Editing a nanobody against an Actinomycetes anti-sigma factor

The starting design was a 113-residue nanobody (VHH) modelled against a strand and its neighbouring loops on an anti-sigma factor from an Actinomycetes bacterium. The target sequence may be just one domain of that protein. Every structure and binding effect described here was predicted by computation, not measured.

Target sequence: MKTSTSASVDLALPLRKEYAQVLRLAVAGIASRLDFNWEQIEDIKLASEEAFLLVMQKKMDKNIHFNFLLRPDRIAVNVVNAHLGSFNMQSYEQKYSFFILTGLMDKVDVVPRNESYFDLKFVKKLY

Starting nanobody: QVQLVESGGGLVQPGRSLRLSCAASGYTFGDLAKAWYRQAPGKQRELVASIDSEGNTNYADSVKGRFTISRDNGKNTVYLQMNSLKPEDTAVYYCNVFVFGYWGQGTQVTVSS

In silico complex, binder last:
């Protein structure tokens, strides 16, 4: 199914492990609005969960904010204003998480807002 | 090995301009987000400017209107145009691609009469 206009969905969740399942269900429902195949939907779910767990492991935020932007040819996932630590922190887990994300999604980016807070952006294209 | 090399720093008088460059070698970063940070003596490193994959920019309040970040993905390079320099801009300037945690060695900018 193809939407004739863009749609935006915001989802705020507590940063606790039990809410990762809520995220996975929400992502499945949101991504299913486009003609993604099963493997693509799984990629989007796994990428979103990886971002959730990465931010949760920092233990700085109480909540996480996802924005999903649906376009006719893609889904863009943005983890808004997440605390990822100081710019001097280079953890092995952070590197590993970003390699995983780049294997699942077509574009992955980390955009600093300040020294500690970032937007985490990743995109899956239909084609 | 991946390296980021900053250049273009120097000693300049207040009101003058400098253009910093950061060239990457050993890896092509494409349109990944890039940033400039600076660290003055005795102070913590601070974000100066960033540019994301779509070309959106962000600036520290202290440099808005004076500094411009730009990139040339074909040259694997990011730039910082610094106009109307002030003594408080004196610092070591670093470029960074946060996703992989790469930092350059830094380039000194000194603004003094």
């Amino acid at each position: 199914m193809k939407t004739s206009t863009s749609a935006s969905v915001d989802l705020a969740l507590p940063l606790r492990k039990e809410y990762a399942q809520v995220l996975r269900l929400a992502v499945a429902g949101i991504a299913s609005r486009l003609d993604f195949n099963w493997e693509q939907i799984e990629d989007i779910k796994l990428a979103s969960e990886e971002a959730f767990l990465l931010v949760m492991q920092k233990k700085m935020d109480k909540n996480i904010h996802f924005n999903f932007l649906l376009r006719p040819d893609r889904i863009a996932v943005n983890v808004v204003n997440a605390h990822l630590g100081s710019f001097n922190m280079q953890s092995y887990e952070q590197k590993y998480s970003f390699f995983i994300l780049t294997g699942l999604m077509d574009k992955v980016d980390v955009v600093p807002r300040n020294e500690s807070y970032f937007d985490l952006k990743f995109v899956k294209k239909l084609y | 090995q991946v390296q980021l090399v900053e250049s273009g720093g120097g000693l300049v008088q207040p009101g003058r301009s400098l253009r910093l460059s950061c060239a990457a070698s050993g890896y092509t970063f494409g349109d990944l987000a890039k940033a400039w940070y600076r660290q003055a003596p005795g102070k913590q490193r601070e974000l100066v400017a960033s540019i994301d994959s779509e070309g959106n920019t962000n600036y520290a309040d202290s440099v808005k209107g004076r500094f411009t970040i730009s990139r040339d993905n074909g040259k694997n390079t990011v730039y910082l145009q610094m106009n109307s320099l002030k003594p408080e801009d004196t610092a070591v300037y670093y470029c960074n691609v946060f996703v992989f945690g790469y930092w350059g060695q830094g380039t000194q900018v000194t603004v003094s009469s």

Numbering is sequential along each chain and follows no antibody scheme. CDR1 lay along the target strand running from Lys107 to Pro112. Binder Asp31 formed a salt bridge with target Lys107, binder Leu32 rested on target Asp109, and binder Ala33 made a backbone hydrogen bond to that aspartate while touching target Val111. In CDR2, Ser50 met target Pro112, Asp52 lay against target Val111 and paired with target Lys121, and Asn58 hydrogen bonded to the backbone of target Arg113.

Both chains had a Phe98. The binder's, in CDR3, contacted target Val110 and Phe118. The target's, in a helix, joined Asp109 and Val110 to form the surface beneath binder Val99. From the nanobody framework, Tyr37, Arg45 and Trp103 gathered around target Phe87, while Leu47 reached target Pro112 and Glu115.

1. Val99Asn+Gly101Thr ranked far worse than the starting design, which remained the baseline (the best design so far). Binder Val99 had covered a largely hydrophobic patch, whereas Gly101 had only grazed target Gln90. The candidate could not be placed reliably, so its new contacts were unknown. A polar amide may have suited the patch poorly, or CDR3 may have needed the flexibility of glycine.

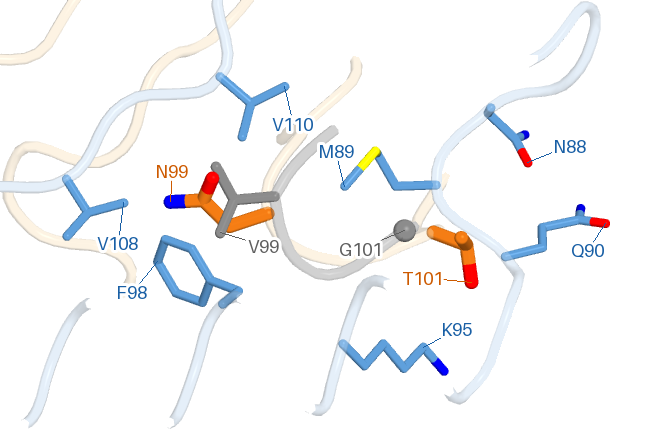
Val99Asn+Gly101Thr is shown near target Gln90, Phe98 and Val110, with old side chains in gray, new ones in orange and target residues in blue. Each close-up shows one of several predicted models, with close polar atoms joined by dashes; some don't hold up in repeat predictions, and the text doesn't count them.

2. Asp31Leu+Val99Phe was predicted to impair binding severely, and it gave no trustworthy pose. Leucine at binder position 31 removed the charge that had paired with target Lys107, and phenylalanine put a rigid ring where valine had fitted against target Phe98, Asp109 and Val110. Either edit could have been responsible.

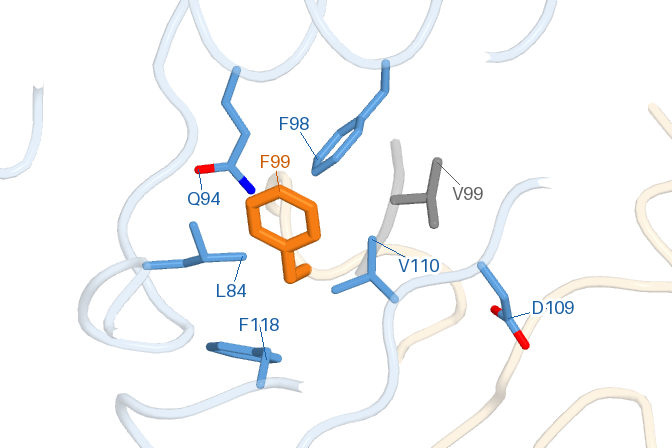
Val99Phe is laid onto the earlier design's pose, near target Phe98, Asp109, Val110 and Phe118.

3. Ser53Ala+Val99Ala ranked better and became the baseline. Binder position 53 only brushed target Lys107 and Asp109, before and after. The smaller Ala99 kept target Val110 but gave up target Phe98 and Asp109. Elsewhere, binder Leu47 gained contact with target Asn114, and binder Glu46 came close to the like-charged target Glu115. These mixed changes did not clearly explain the gain, and neither edit was tested alone.

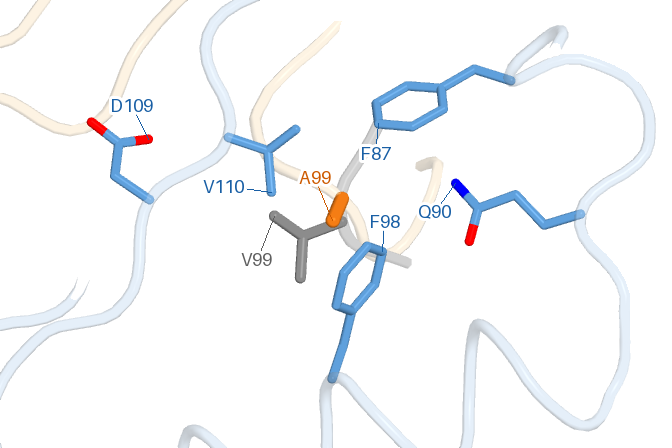
Val99Ala is shown with target Phe87, Phe98, Asp109 and Val110.

4. For Leu32Phe+Ala53Pro, the predicted effect was strongly negative. In the baseline, binder Leu32 touched both target Lys107 and Asp109, but phenylalanine kept only Asp109. Pro53 stayed as peripheral as the alanine, and binder Asp31 gained a backbone hydrogen bond to target Lys107. Lost packing or proline's constraint on CDR2 may have mattered, although the contact changes looked small for so large a drop.

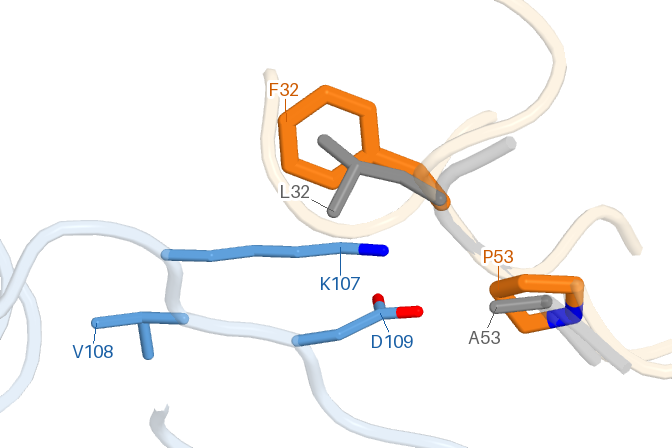
Leu32Phe+Ala53Pro is shown beside target Lys107, Val108 and Asp109.

5. The Ala33Ile+Asn58Phe candidate was expected to be a much weaker binder, and no dependable complex emerged. The backbone hydrogen bond from binder Ala33 to target Asp109 had held it close to the strand, plausibly leaving little room for a branched side chain. Phenylalanine at binder position 58 also could not reproduce asparagine's hydrogen bond to target Arg113.

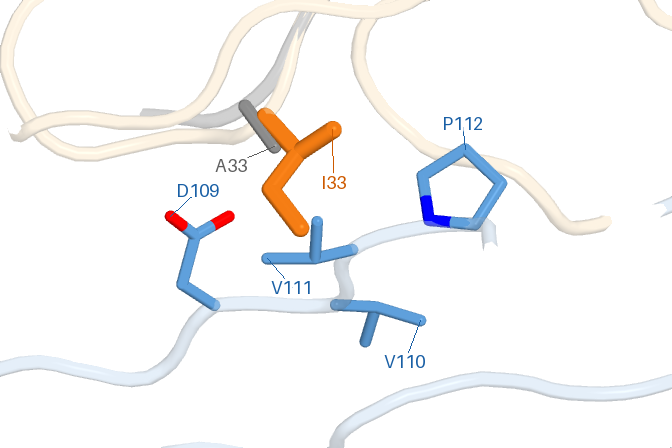
Ala33Ile is superimposed on the earlier design's pose, beside target Asp109, Val110, Val111 and Pro112.

6. Asp52Pro+Asn58Ile was predicted to be harmful. Binder Pro52 still touched target Val111 but lost the salt bridge to target Lys121, and Ile58 leaned on target Arg113 without the hydrogen bond. The nanobody shifted, separating its Asp31 from target Lys107. New backbone hydrogen bonds, from binder Ala53 to target Asp109 and binder Glu54 to target Lys121, apparently did not compensate.

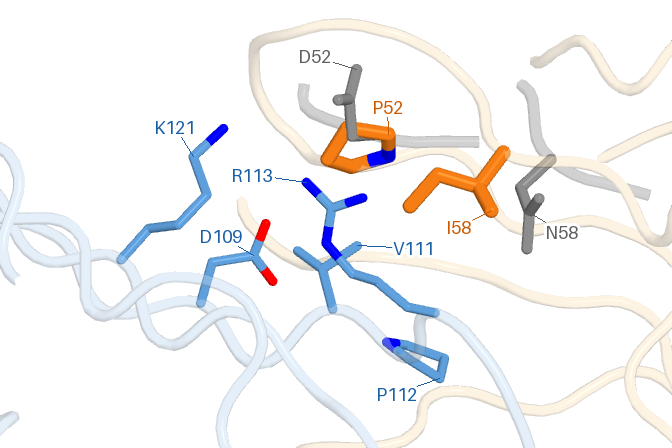
Asp52Pro+Asn58Ile is shown with target Val111, Arg113 and Lys121.

7. Ala33Arg+Ala99Arg ranked far below the baseline. The binder's two alanines had sat against target Val111 and Val110, respectively, and with arginines there the placement became uncertain. Long, charged side chains were probably hard to accommodate against these nonpolar residues, though the harm could not be assigned to either edit.

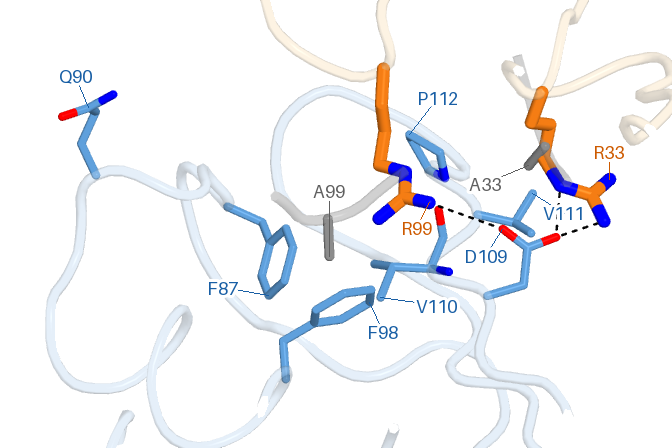
Ala33Arg+Ala99Arg is shown with target Phe98, Asp109, Val110 and Val111.

8. Thr28Asn+Leu32Tyr was predicted to improve binding, and both edits were carried forward. Binder position 28 had no lasting contact with the target in either form. Tyr32 kept leucine's contacts with target Lys107 and Asp109, and binder Ala99 gained contact with Asp109. Tyrosine offers a ring for packing and a hydroxyl compatible with charged neighbours, which may suit this site better than phenylalanine does. However, each aromatic was tried with a different second edit.

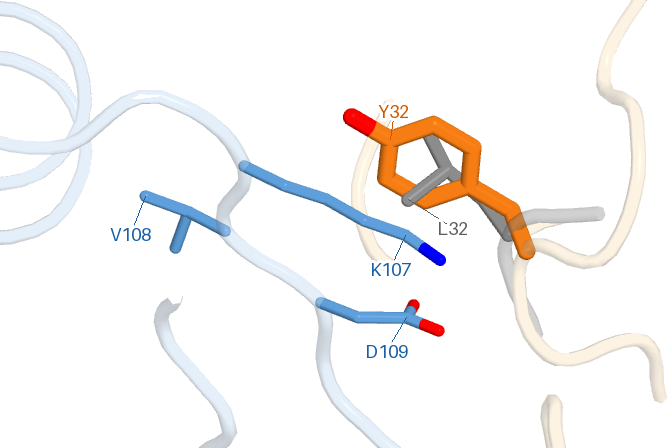
Leu32Tyr is shown beside target Lys107, Val108 and Asp109.

9. Asn58Ile+Ala99Trp ranked about level with the baseline and was not kept. Binder Ala99 by then touched target Phe98 and Asp109, and tryptophan extended this to target Met89, Thr102, Val108 and Val110. Binder Gly101 gained a backbone hydrogen bond to target Gln90, and binder Asp52 packed against target Lys121. Meanwhile, Ile58 stayed against target Arg113 but lost the hydrogen bond. Gains and losses may have cancelled, and position 99 could evidently hold a large ring in the model.

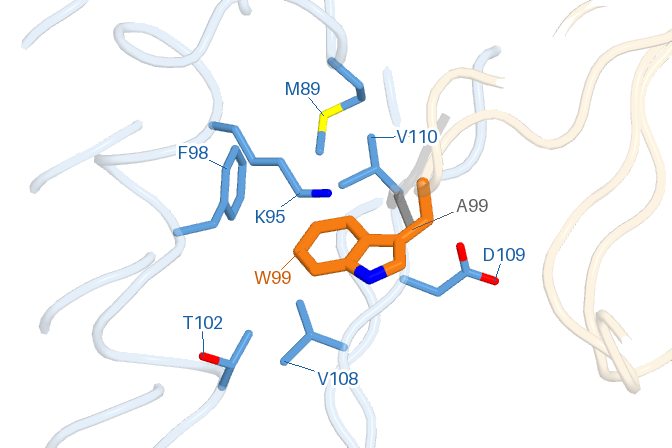
Ala99Trp is shown among target Met89, Phe98, Thr102, Val108, Asp109 and Val110.

10. Asn58Gln+Ala99His was predicted to impair binding. Binder His99 kept contact with target Phe98 and traded packing on target Asp109 for a hydrogen bond to the backbone of target Val108. Gln58, only one methylene longer than asparagine, no longer engaged target Arg113. That suggested a need for precise reach at position 58, although the histidine may also have contributed.

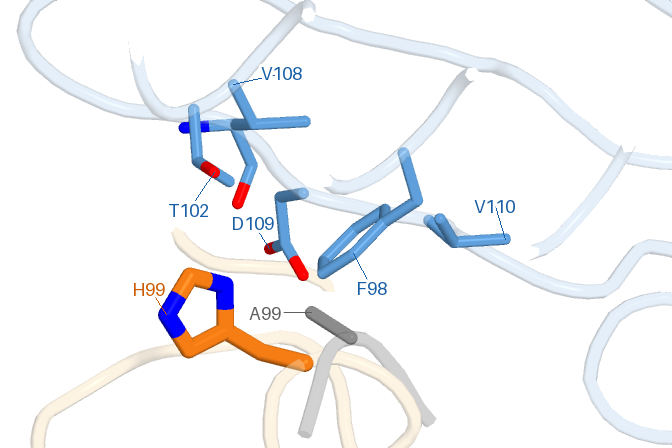
Ala99His is shown with target Phe98, Thr102, Val108 and Asp109.

11. With Ala33Tyr+Ala35Leu, the nanobody was expected to be a far weaker binder. Its Ala33 had sat against target Asp109 and Val111, and its Ala35 had just reached target Pro112. No reliable pose was found after both were enlarged, so crowding against the strand was a reasonable but unconfirmed explanation.

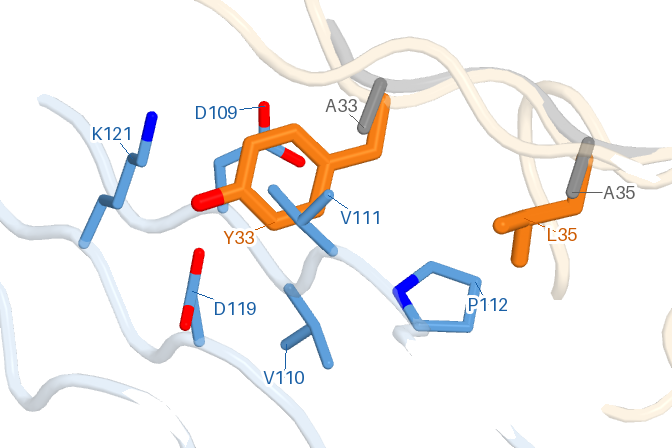
Ala33Tyr+Ala35Leu is laid onto the earlier design's pose, near target Asp109, Val111 and Pro112.

12. Lys34Arg+Phe98Asn was predicted to be harmless but no better, so the baseline stood. Neither residue at binder position 34 engaged the target consistently. Binder Phe98 had contacted target Phe87, Val110 and Phe118, whereas asparagine touched Val110 and Pro112. Binder Asp31 exchanged its salt bridge with target Lys107 for a backbone hydrogen bond. The aromatic ring seemed less important than its contacts had implied.

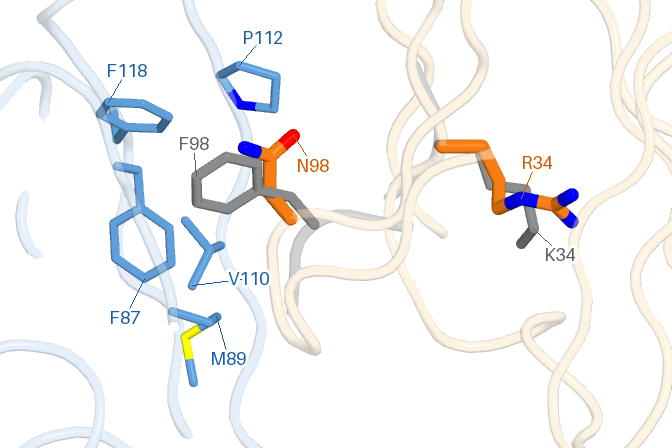
Lys34Arg+Phe98Asn is shown with target Phe87, Val110, Pro112 and Phe118.

13. Lys34Arg+Phe98Gly had a roughly neutral predicted effect and was also set aside. Binder Gly98 only skimmed target Phe87, Met89 and Val110, and binder Asp31 made the same exchange as in the previous candidate. At least alongside Arg34, the whole side chain at binder position 98 appeared dispensable.

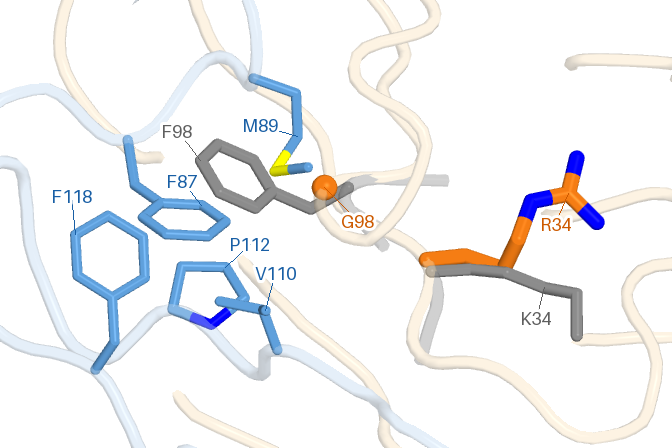
Lys34Arg+Phe98Gly is shown with target Phe87, Met89, Val110 and Phe118.

14. Ser50Asp+Phe98Gly ranked far worse and yielded no convincing pose. Because Gly98 had just been tolerated, Ser50Asp was the likelier cause. In the baseline, binder Ser50 sat against target Pro112 and hydrogen bonded to its backbone. Proline's backbone can only accept a hydrogen bond, so a larger, negatively charged aspartate with no side-chain donor would be a poor partner.

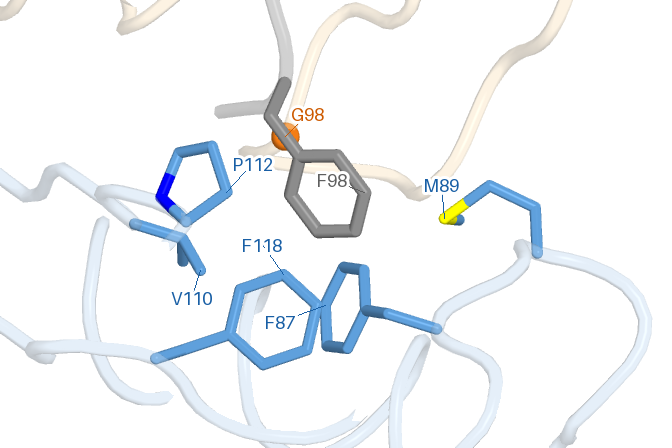
Phe98Gly is shown near target Phe87, Val110, Pro112 and Phe118.

15. Ala33Tyr+Ser50Phe was predicted to be very harmful, again without a credible placement. Both small binder residues had hydrogen bonded to the target strand, at Asp109 and Pro112, respectively. Aromatic rings probably obstructed that close approach, and phenylalanine also lacked serine's hydroxyl.

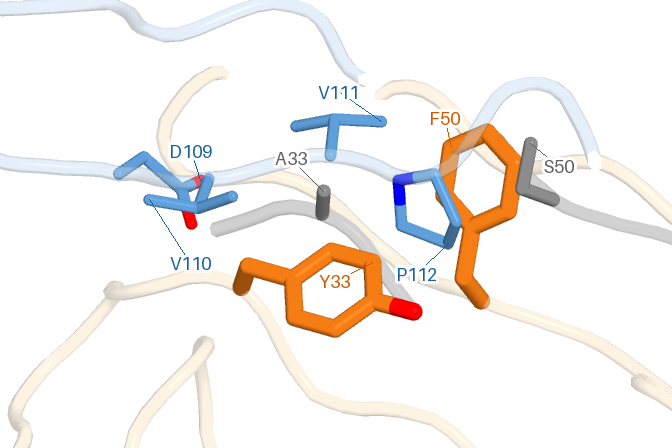
Ala33Tyr+Ser50Phe is superimposed on the earlier design's pose, beside target Asp109, Val110, Val111 and Pro112.

16. Tyr32His+Asn58Ser was predicted to impair binding greatly. Where binder Tyr32 had rested on target Lys107 and Asp109, histidine made only glancing contact with target Val108 and Asp109. The shorter Ser58 lost hold of target Arg113. The pose moved, and binder Ser50 lost its hydrogen bond to target Pro112. Loosening both ends of the strand together could account for the size of the drop.

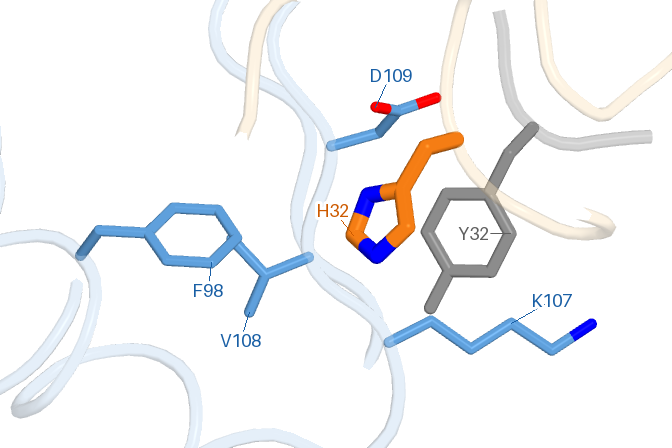
Tyr32His is shown with target Phe98, Lys107, Val108 and Asp109.

17. Glu54Asp+Phe98Pro ranked better and became the baseline. Binder Glu54 had formed a salt bridge with target Lys121, which the shorter aspartate scarcely reached. Binder Pro98 kept target Val110 and added Pro112, while giving up Phe87 and Phe118. The contacts alone did not explain the improvement. Proline may have steadied CDR3 in a suitable shape, but its effect was not separated from that of Asp54.

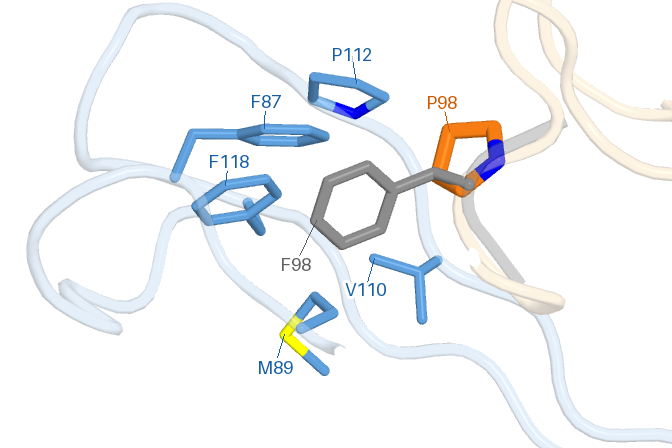
Phe98Pro is shown with target Phe87, Val110, Pro112 and Phe118.

The best design overall was this last candidate, which carried Thr28Asn+Leu32Tyr+Ser53Ala+Glu54Asp+Phe98Pro+Val99Ala. It ranked far better than the start, and its interface was predicted with confidence.

Final nanobody: QVQLVESGGGLVQPGRSLRLSCAASGYNFGDYAKAWYRQAPGKQRELVASIDADGNTNYADSVKGRFTISRDNGKNTVYLQMNSLKPEDTAVYYCNVPAFGYWGQGTQVTVSS

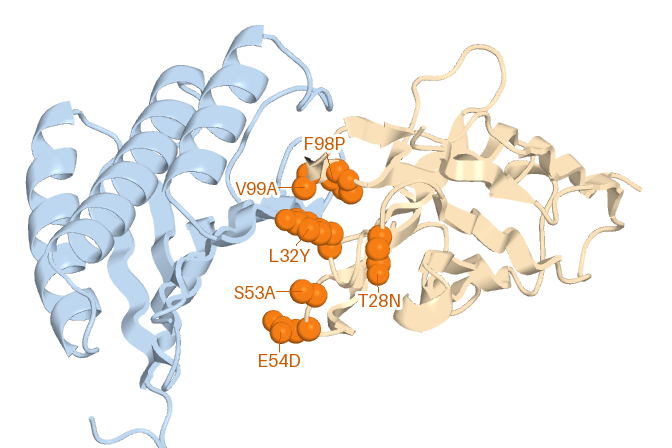
The final complex is shown with the target in pale blue, the binder in pale orange and the side chains that differ from the start as orange spheres.

The predictions favored a binder that lay close along the target from Lys107 to Arg113. At the centre, that meant small binder residues: Ala33, with its backbone bonded to target Asp109, and Ser50, bonded to the backbone of target Pro112. At the ends, they favored binder Tyr32 against target Lys107 and Asp109, and binder Asn58 reaching the backbone of target Arg113. Acidic side chains at binder positions 31 and 52 paired with target Lys107 and Lys121, although the first salt bridge could give way to a backbone hydrogen bond. Binder Tyr37, Asn96 and Trp103 around target Phe87, and binder Leu47 along target Pro112 to Glu115, completed the interface but were never edited.

Binder positions 98 and 99 allowed more variety. The best design had proline and alanine there, but candidates with asparagine or glycine at 98, or tryptophan at 99, held their rank, so broader packing did not by itself mean better predicted binding. The predictions argued against bulk at binder position 33, charge or bulk at 50, and giving up the polar contacts at 52 and 58 without compensation. Since every candidate carried two edits, these preferences remain inferences from paired changes.